The target is the anti-sigma factor antagonist from Leptospira.

Target sequence: MARTEFEGLFIETRRLPVKEKEVLVVTMNGKVTNSNAFEISRKINFVFDEGVYEIILDLSALEYINSVGVATLLTLIKTVDQHNGKIVIGGLNHFLENVIRLMELPKKVAIYHTMDEAKTAF

Starting minibinder sequence: SDPGRLTAAEYRELIESNKQDIKDHKEMLANAGDDKKRRKELIFFIEADEGILQILLEELAQAEAIEAAEAQ

Here is the predicted structure of the unmutated complex.
Amino acid sequence: MARTEFEGLFIETRRLPVKEKEVLVVTMNGKVTNSNAFEISRKINFVFDEGVYEIILDLSALEYINSVGVATLLTLIKTVDQHNGKIVIGGLNHFLENVIRLMELPKKVAIYHTMDEAKTAF
Amino acid sequence: SDPGRLTAAEYRELIESNKQDIKDHKEMLANAGDDKKRRKELIFFIEADEGILQILLEELAQAEAIEAAEAQ
């Protein structure tokens, strides 16, 4: 498990075996705002330090995200795609669901409301 | 998770921050010149923040209603 702290938010990673694969669960907890968004954007690639590109993004504890934060998520998704991996969302609140719907994330990024549902994607 | 986990006061702070971000990004766009990558990035930020602002206003209204009911 790796963890990175920012002002008002932390990001954690843990490995999760799902069937024949090792999946990386990336959890964001708190808020992405101008106080931390630049720092998050600069450091977010740490989630790839373990070389795993099968990812469940757990946003269930993420309370807010701004435009820079959305751009950072899009960069994560692009990096996974460039490595022929798979990324899905494994939980989010109502506010984030509306933001994601408005931003029209790539259709390949499936959205699940629970971790158990998200695991089925792998 | 339940919508409106943030308080109405927190939504008001985020709305003010969001409005300031829109102003800042528009100023940066006006000064970006011919940098196509930078201009595209700033247009994305402005459009995203404008959409998020509308969502924040709706979430604030709901938080205010919940807090008013809880104050009974």

Every structure and every effect on binding described here was predicted by computer, not measured.

The first step was S1N, at the binder's N-terminal tip, where Ser1 had no stable contact with the target. The model expected binding to hold. Asparagine found no partner either, which probably explains the indifference, and the starting design remained the incumbent, the best design so far.

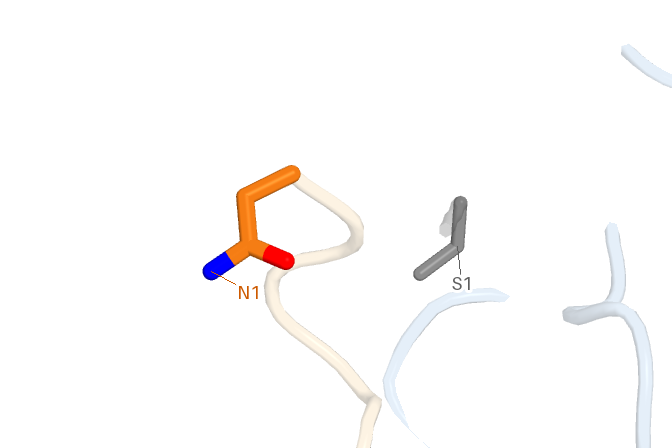
S1N, with the old side chain in gray and the new one in orange; target residues, blue in other close-ups, are too distant to appear. These views use one predicted model apiece and draw its polar contacts as dashes; the text follows the consensus of the predictions, so the two can differ.

Next came F44Y+D49I+L56G, all on the binder's second helix. Phe44 had rested against the target's Ala71 and Leu74, Asp49 had hydrogen-bonded to its Ser67, and Leu56 had leaned on its Tyr64 and Phe95. Once these swaps were introduced, the predicted interaction weakened sharply, and they were dropped. The model could not place the binder with confidence. Lost hydrogen bonding and a helix-loosening glycine are both plausible causes, but neither was isolated.

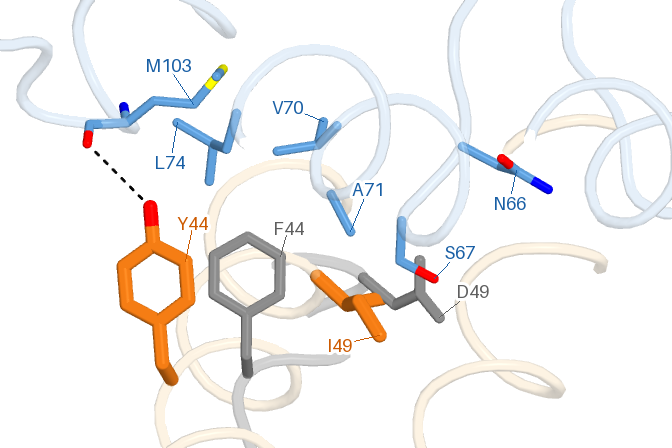
F44Y and D49I beside target residues including Ser67, Ala71 and Leu74.

L14N changed a first-helix leucine that lay against the target's Tyr64. With this swap, the incumbent was predicted to be outperformed, and the variant took its place. Asn14 kept the tyrosine contact and added a hydrogen bond to target Lys31, which also formed a salt bridge with binder Glu13. A small amide seems to suit this partly polar patch better than leucine.

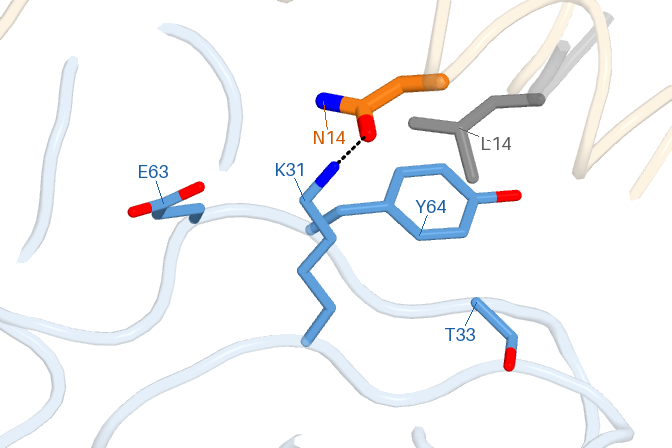
L14N with the target's Lys31, Thr33, Glu63 and Tyr64.

F44W enlarged a second-helix ring that, in the new incumbent, had no consistent target contact. With tryptophan there, the target was expected to be held more tightly, and the swap was carried forward. Trp44 settled against target Ser67 and Met103, and binder Ile52 also gained contact with that methionine. The larger ring probably spanned a gap that phenylalanine could not.

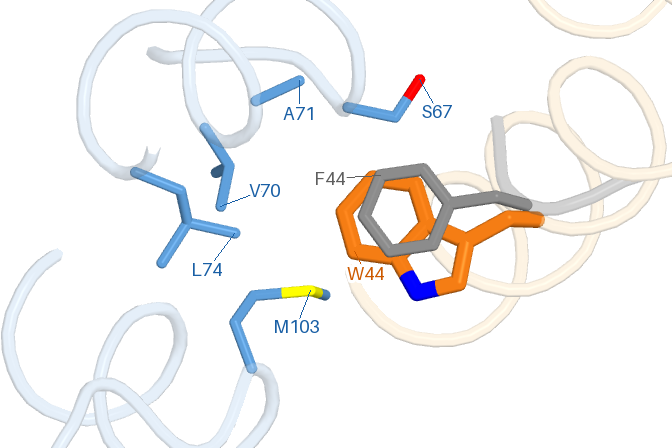
F44W near the target's Ser67, Val70, Ala71, Leu74 and Met103.

E13S replaced the first-helix glutamate that paired with the target's Lys31. The model expected binding to stay about level, so the incumbent stood. Serine only grazed the lysine, suggesting that the salt bridge was worth little, as is common where water competes for charged groups.

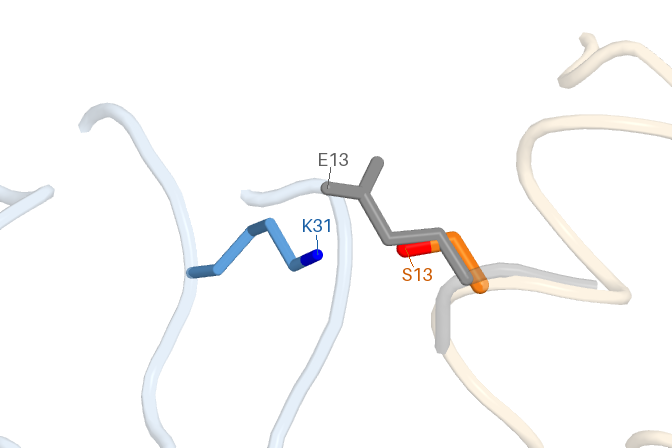
E13S next to the target's Lys31.

N18T+H25L+A48K involved both helices. Asn18 had hydrogen-bonded to the target's Tyr64 and His25 to its Asn34, while Ala48 had sat against its Ser67 and Met103. Once the trio was in, the modelled interaction weakened, and it was set aside. Thr18 kept its hydrogen bond, Leu25 made only glancing contacts, and Lys48 touched the methionine but not the serine. The missing histidine bond or a charge on a greasy surface may have been responsible.

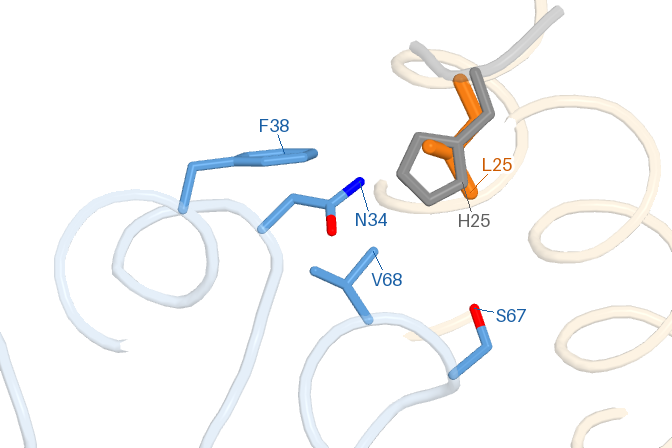
H25L with the target's Asn34, Phe38, Ser67 and Val68.

A48Y revisited the small second-helix alanine beside target Ser67 and Met103. The prediction was that the incumbent would be roughly matched, and it stayed. Tyr48 hydrogen-bonded to the backbone of the target's Ile65 and extended to its Asn66, Val70, Val99 and Leu102. However, binder Trp44, Phe45 and Asp49 all gave up some contact, so gains and losses may have cancelled.

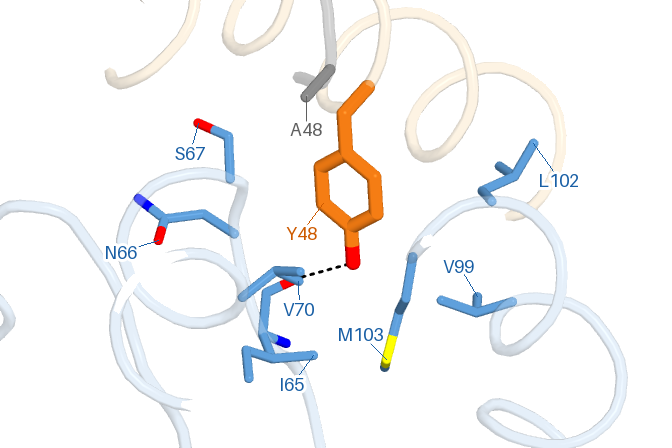
A48Y among target residues including Ile65, Ser67, Val70, Leu102 and Met103.

S17T added a methyl group to a first-helix serine that just brushed the target's Thr33. With it, the target was predicted to be held about equally tightly, and the swap was not kept. Thr17 fitted more closely against that threonine, apparently too small a gain to matter.

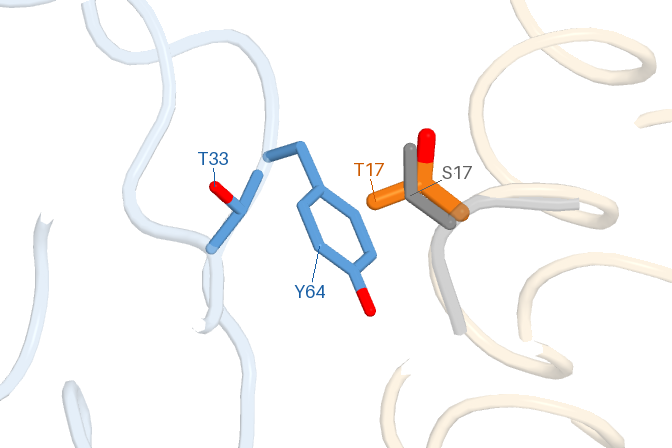
S17T beside the target's Thr33 and Tyr64.

D21F put a ring in place of the first-helix aspartate that hydrogen-bonded to the target's Asn66 and the backbone of its Asn34. The model expected binding to fall, so aspartate stayed. Phe21 touched both asparagines and target Val68 without those bonds, and binder His25 lost its own bond to Asn34. This site seems to value polar partners over added nonpolar surface.

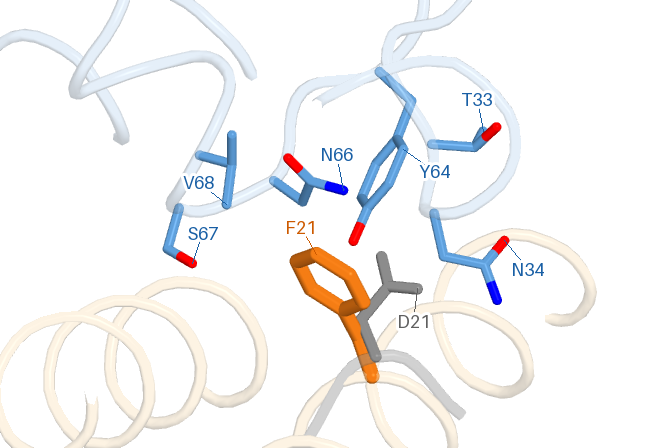
D21F facing target residues including Asn34, Asn66 and Val68.

I55Y altered a second-helix isoleucine nestled among the target's Phe95, Asn98, Val99 and Leu102. Once tyrosine was introduced, the computed interaction weakened, and the incumbent carried on. Tyr55 still met Phe95 and Asn98 but missed the valine and leucine. A long, flat ring probably fits this patch less well than a compact, branched side chain.

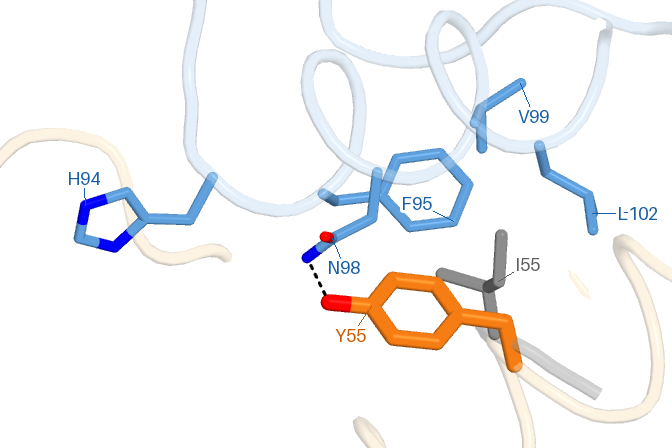
I55Y with the target's His94, Phe95, Asn98, Val99 and Leu102.

G51R gave a side chain to a second-helix glycine that scarcely reached the target's Leu102. The variant was predicted to be about a match for the incumbent, which was retained. Arg51 lay along the leucine while binder Trp44 lost touch with target Met103, perhaps an even trade.

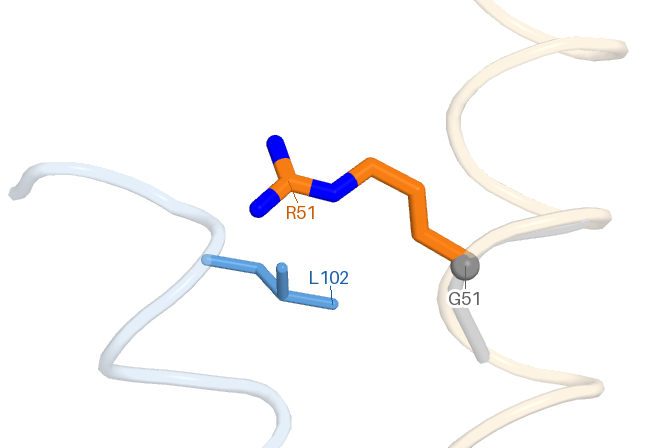
G51R alongside the target's Leu102.

The next step was D21N+H25L+L56M. Asp21 had hydrogen-bonded to the target's Asn34 and Asn66, His25 had shared that Asn34, and Leu56 had covered its Tyr64 and Phe95. With these swaps, the target was expected to be held far more weakly, and none was adopted. Met56 preserved the leucine's contacts, but Asn21 lost the hydrogen bonds and Leu25 had no lasting contact. That points toward the first-helix pair, without separating their effects.

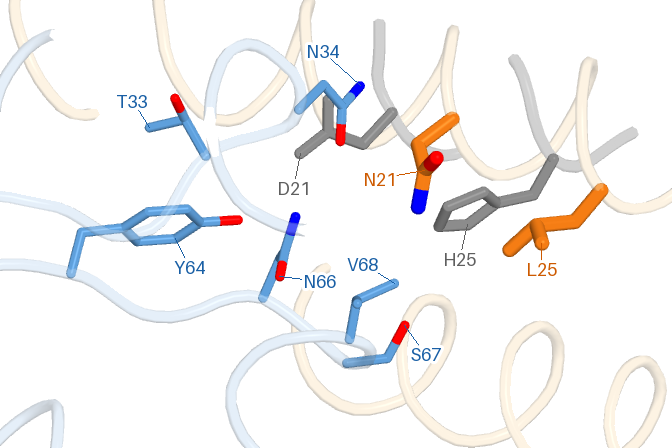
D21N and H25L near target residues including Asn34, Asn66 and Val68.

N18F exchanged the first-helix asparagine that hydrogen-bonded to the target's Tyr64. The model expected binding to fall steeply, and the swap was discarded. Phe18 pressed against target Tyr64, Asn66 and Phe95, but binder Asn14 and Asp21 lost their respective bonds to target Lys31 and the Asn34 backbone. The bulky ring likely disturbed the surrounding polar network.

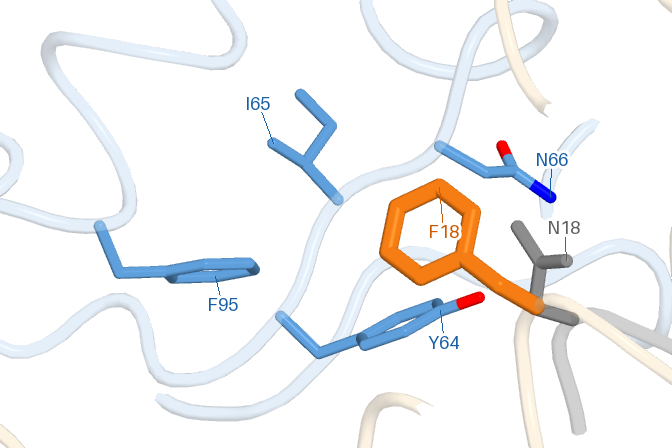
N18F amid the target's Tyr64, Ile65, Asn66 and Phe95.

G4Q+E13R+D21I spanned the binder's opening loop and first helix. Gly4 had skimmed the target's Asn93, Glu13 had paired with its Lys31, and Asp21 had bonded to its Asn34 and Asn66. Once all were introduced, the predicted interaction weakened greatly, leaving the incumbent in place. Gln4 made only faint contacts, Arg13 brought positive charge near the lysine, and Ile21 touched the asparagines without hydrogen bonding. Repulsion may have compounded the loss of aspartate.

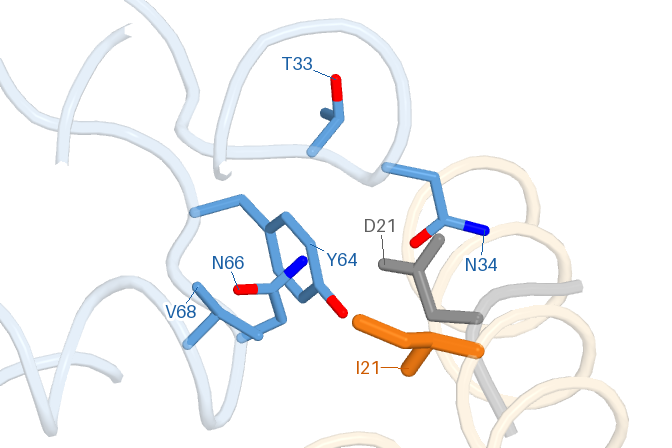
D21I with target residues including Thr33, Asn34 and Asn66.

S17D placed a charge on the first helix, where serine lightly touched the target's Thr33. The incumbent was predicted to be roughly equalled, so it remained. Asp17 rested on the threonine and formed a salt bridge with target Lys31, another hint that ion pairing there added little.

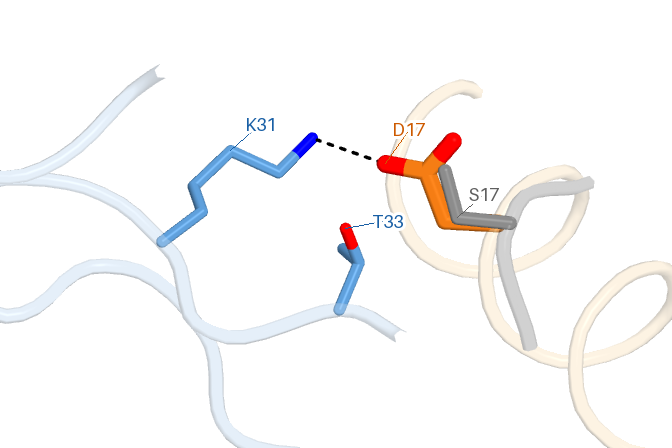
S17D beside the target's Lys31 and Thr33.

E10Q+E13S+E59L replaced three binder glutamates. On the first helix, Glu10 had sat near the target's like-charged Glu63, and Glu13 had paired with its Lys31. On the second, Glu59 had hydrogen-bonded to target His94 and Asn98 and touched Phe95. With this set, the target was predicted to be held more tightly, making a new incumbent. Gln10 lay against target Glu63, Ser13 hydrogen-bonded to the lysine, and Leu59 kept only the phenylalanine contact. Relief of repulsion and a greasier partner for that ring could both have helped. Only E13S had been tried alone, with little effect.

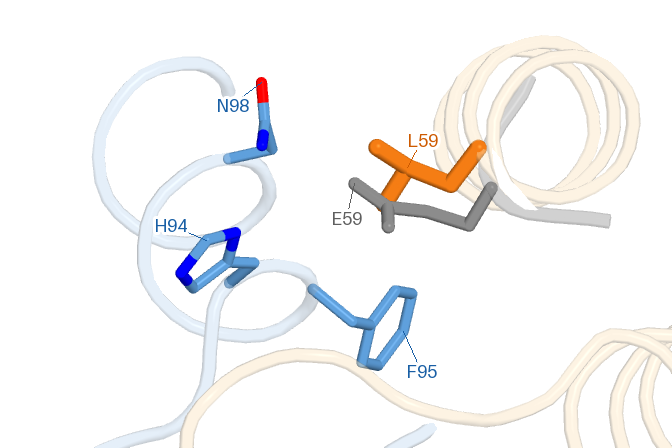
E59L with the target's His94, Phe95 and Asn98.

I55Y was then tried on this background, where Ile55 still met the target's Phe95, Asn98, Val99 and Leu102. The model expected binding to drop a long way, and isoleucine was kept. Tyrosine again missed the valine and leucine, and binder Met28 came away from target Phe38. The repeat supports a mismatch in shape.

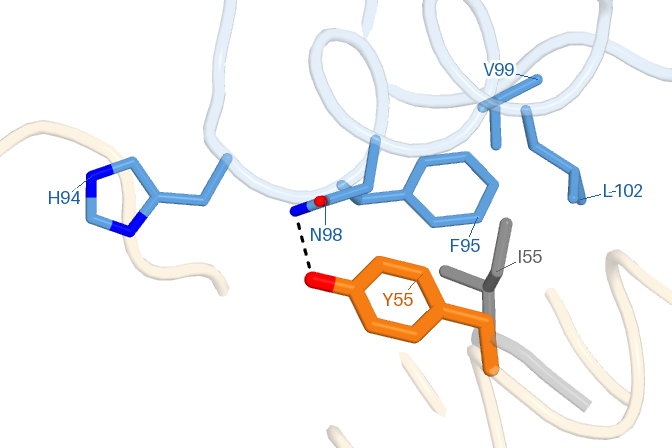
I55Y on the updated binder, near target residues including Phe95, Val99 and Leu102.

H25Y changed the first-helix histidine that touched and hydrogen-bonded to the target's Asn34. Once it was introduced, the modelled interaction persisted essentially unaltered, and the incumbent stayed. Tyr25 bonded to target Asn34 and Asn66 and reached Val68. Unlike leucine, tyrosine offers a ring with a polar group, which may let it stand in for histidine.

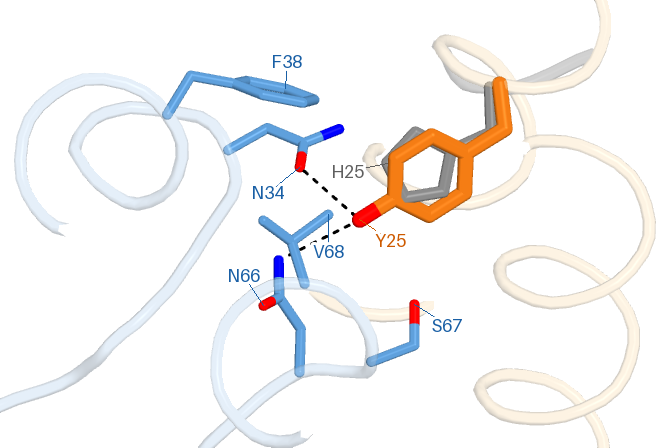
H25Y facing target residues including Asn34, Asn66 and Val68.

A48L lengthened the second-helix alanine lying against the target's Ser67 and Met103. The variant was predicted to run about level with the incumbent and was not taken up. Leu48 kept the serine and traded the methionine for target Val70 and Leu102, while binder Trp44 lost its serine contact. As with tyrosine, extra bulk seemed to reshuffle contacts for no net benefit.

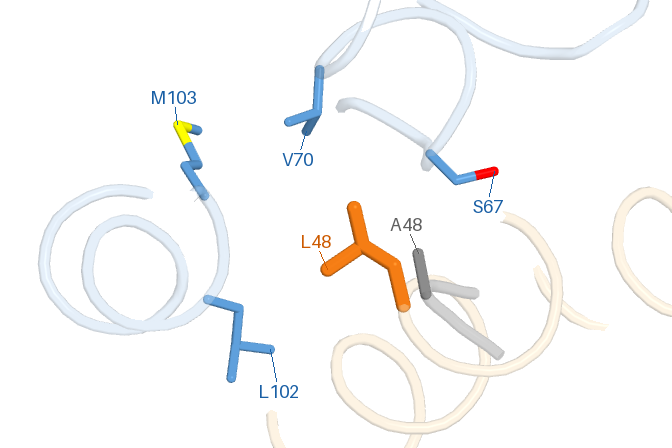
A48L among the target's Ser67, Val70, Leu102 and Met103.

The best design overall carried E10Q+E13S+L14N+F44W+E59L. Its interface was modelled with confidence, and it was predicted to bind far better than the start.

Final sequence: SDPGRLTAAQYRSNIESNKQDIKDHKEMLANAGDDKKRRKELIWFIEADEGILQILLELLAQAEAIEAAEAQ

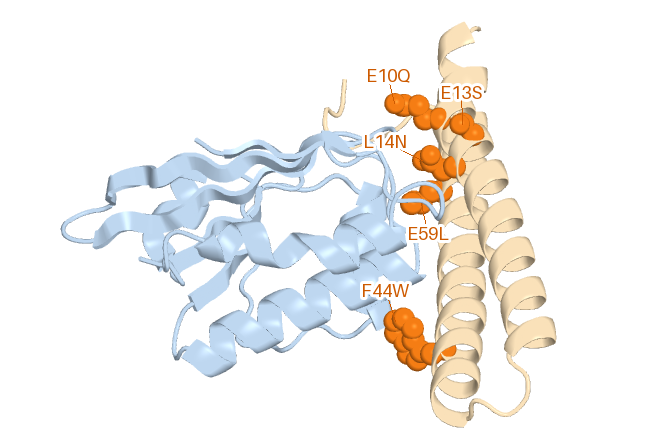
The final complex, with the target in pale blue, the binder in pale orange and side chains that differ from the start as orange spheres.

For this target, the predictions favored a polar first helix and a largely nonpolar second. On the first, they favored hydrogen-bonding side chains: Asn14 for the target's Lys31, Asn18 for its Tyr64, Asp21 for its Asn34 and Asn66, and histidine or tyrosine at binder position 25. On the second, they preferred tryptophan at 44, against target Ser67 and Met103, and a branched isoleucine at 55, reaching target Val99 and Leu102. Binder Phe45, Ile52 and Leu56 supplied further packing and Asp49 bonded to target Ser67, though none was varied alone. Uncharged residues at binder positions 10, 13 and 59 were favored as a group.

The predictions argued against nonpolar replacements for binder Asn18 or Asp21, and against tyrosine at 55. Extra bulk at 48 or 51 and salt bridges to target Lys31 were tolerated but brought no clear gain, so a new contact is best judged alongside whatever it displaces.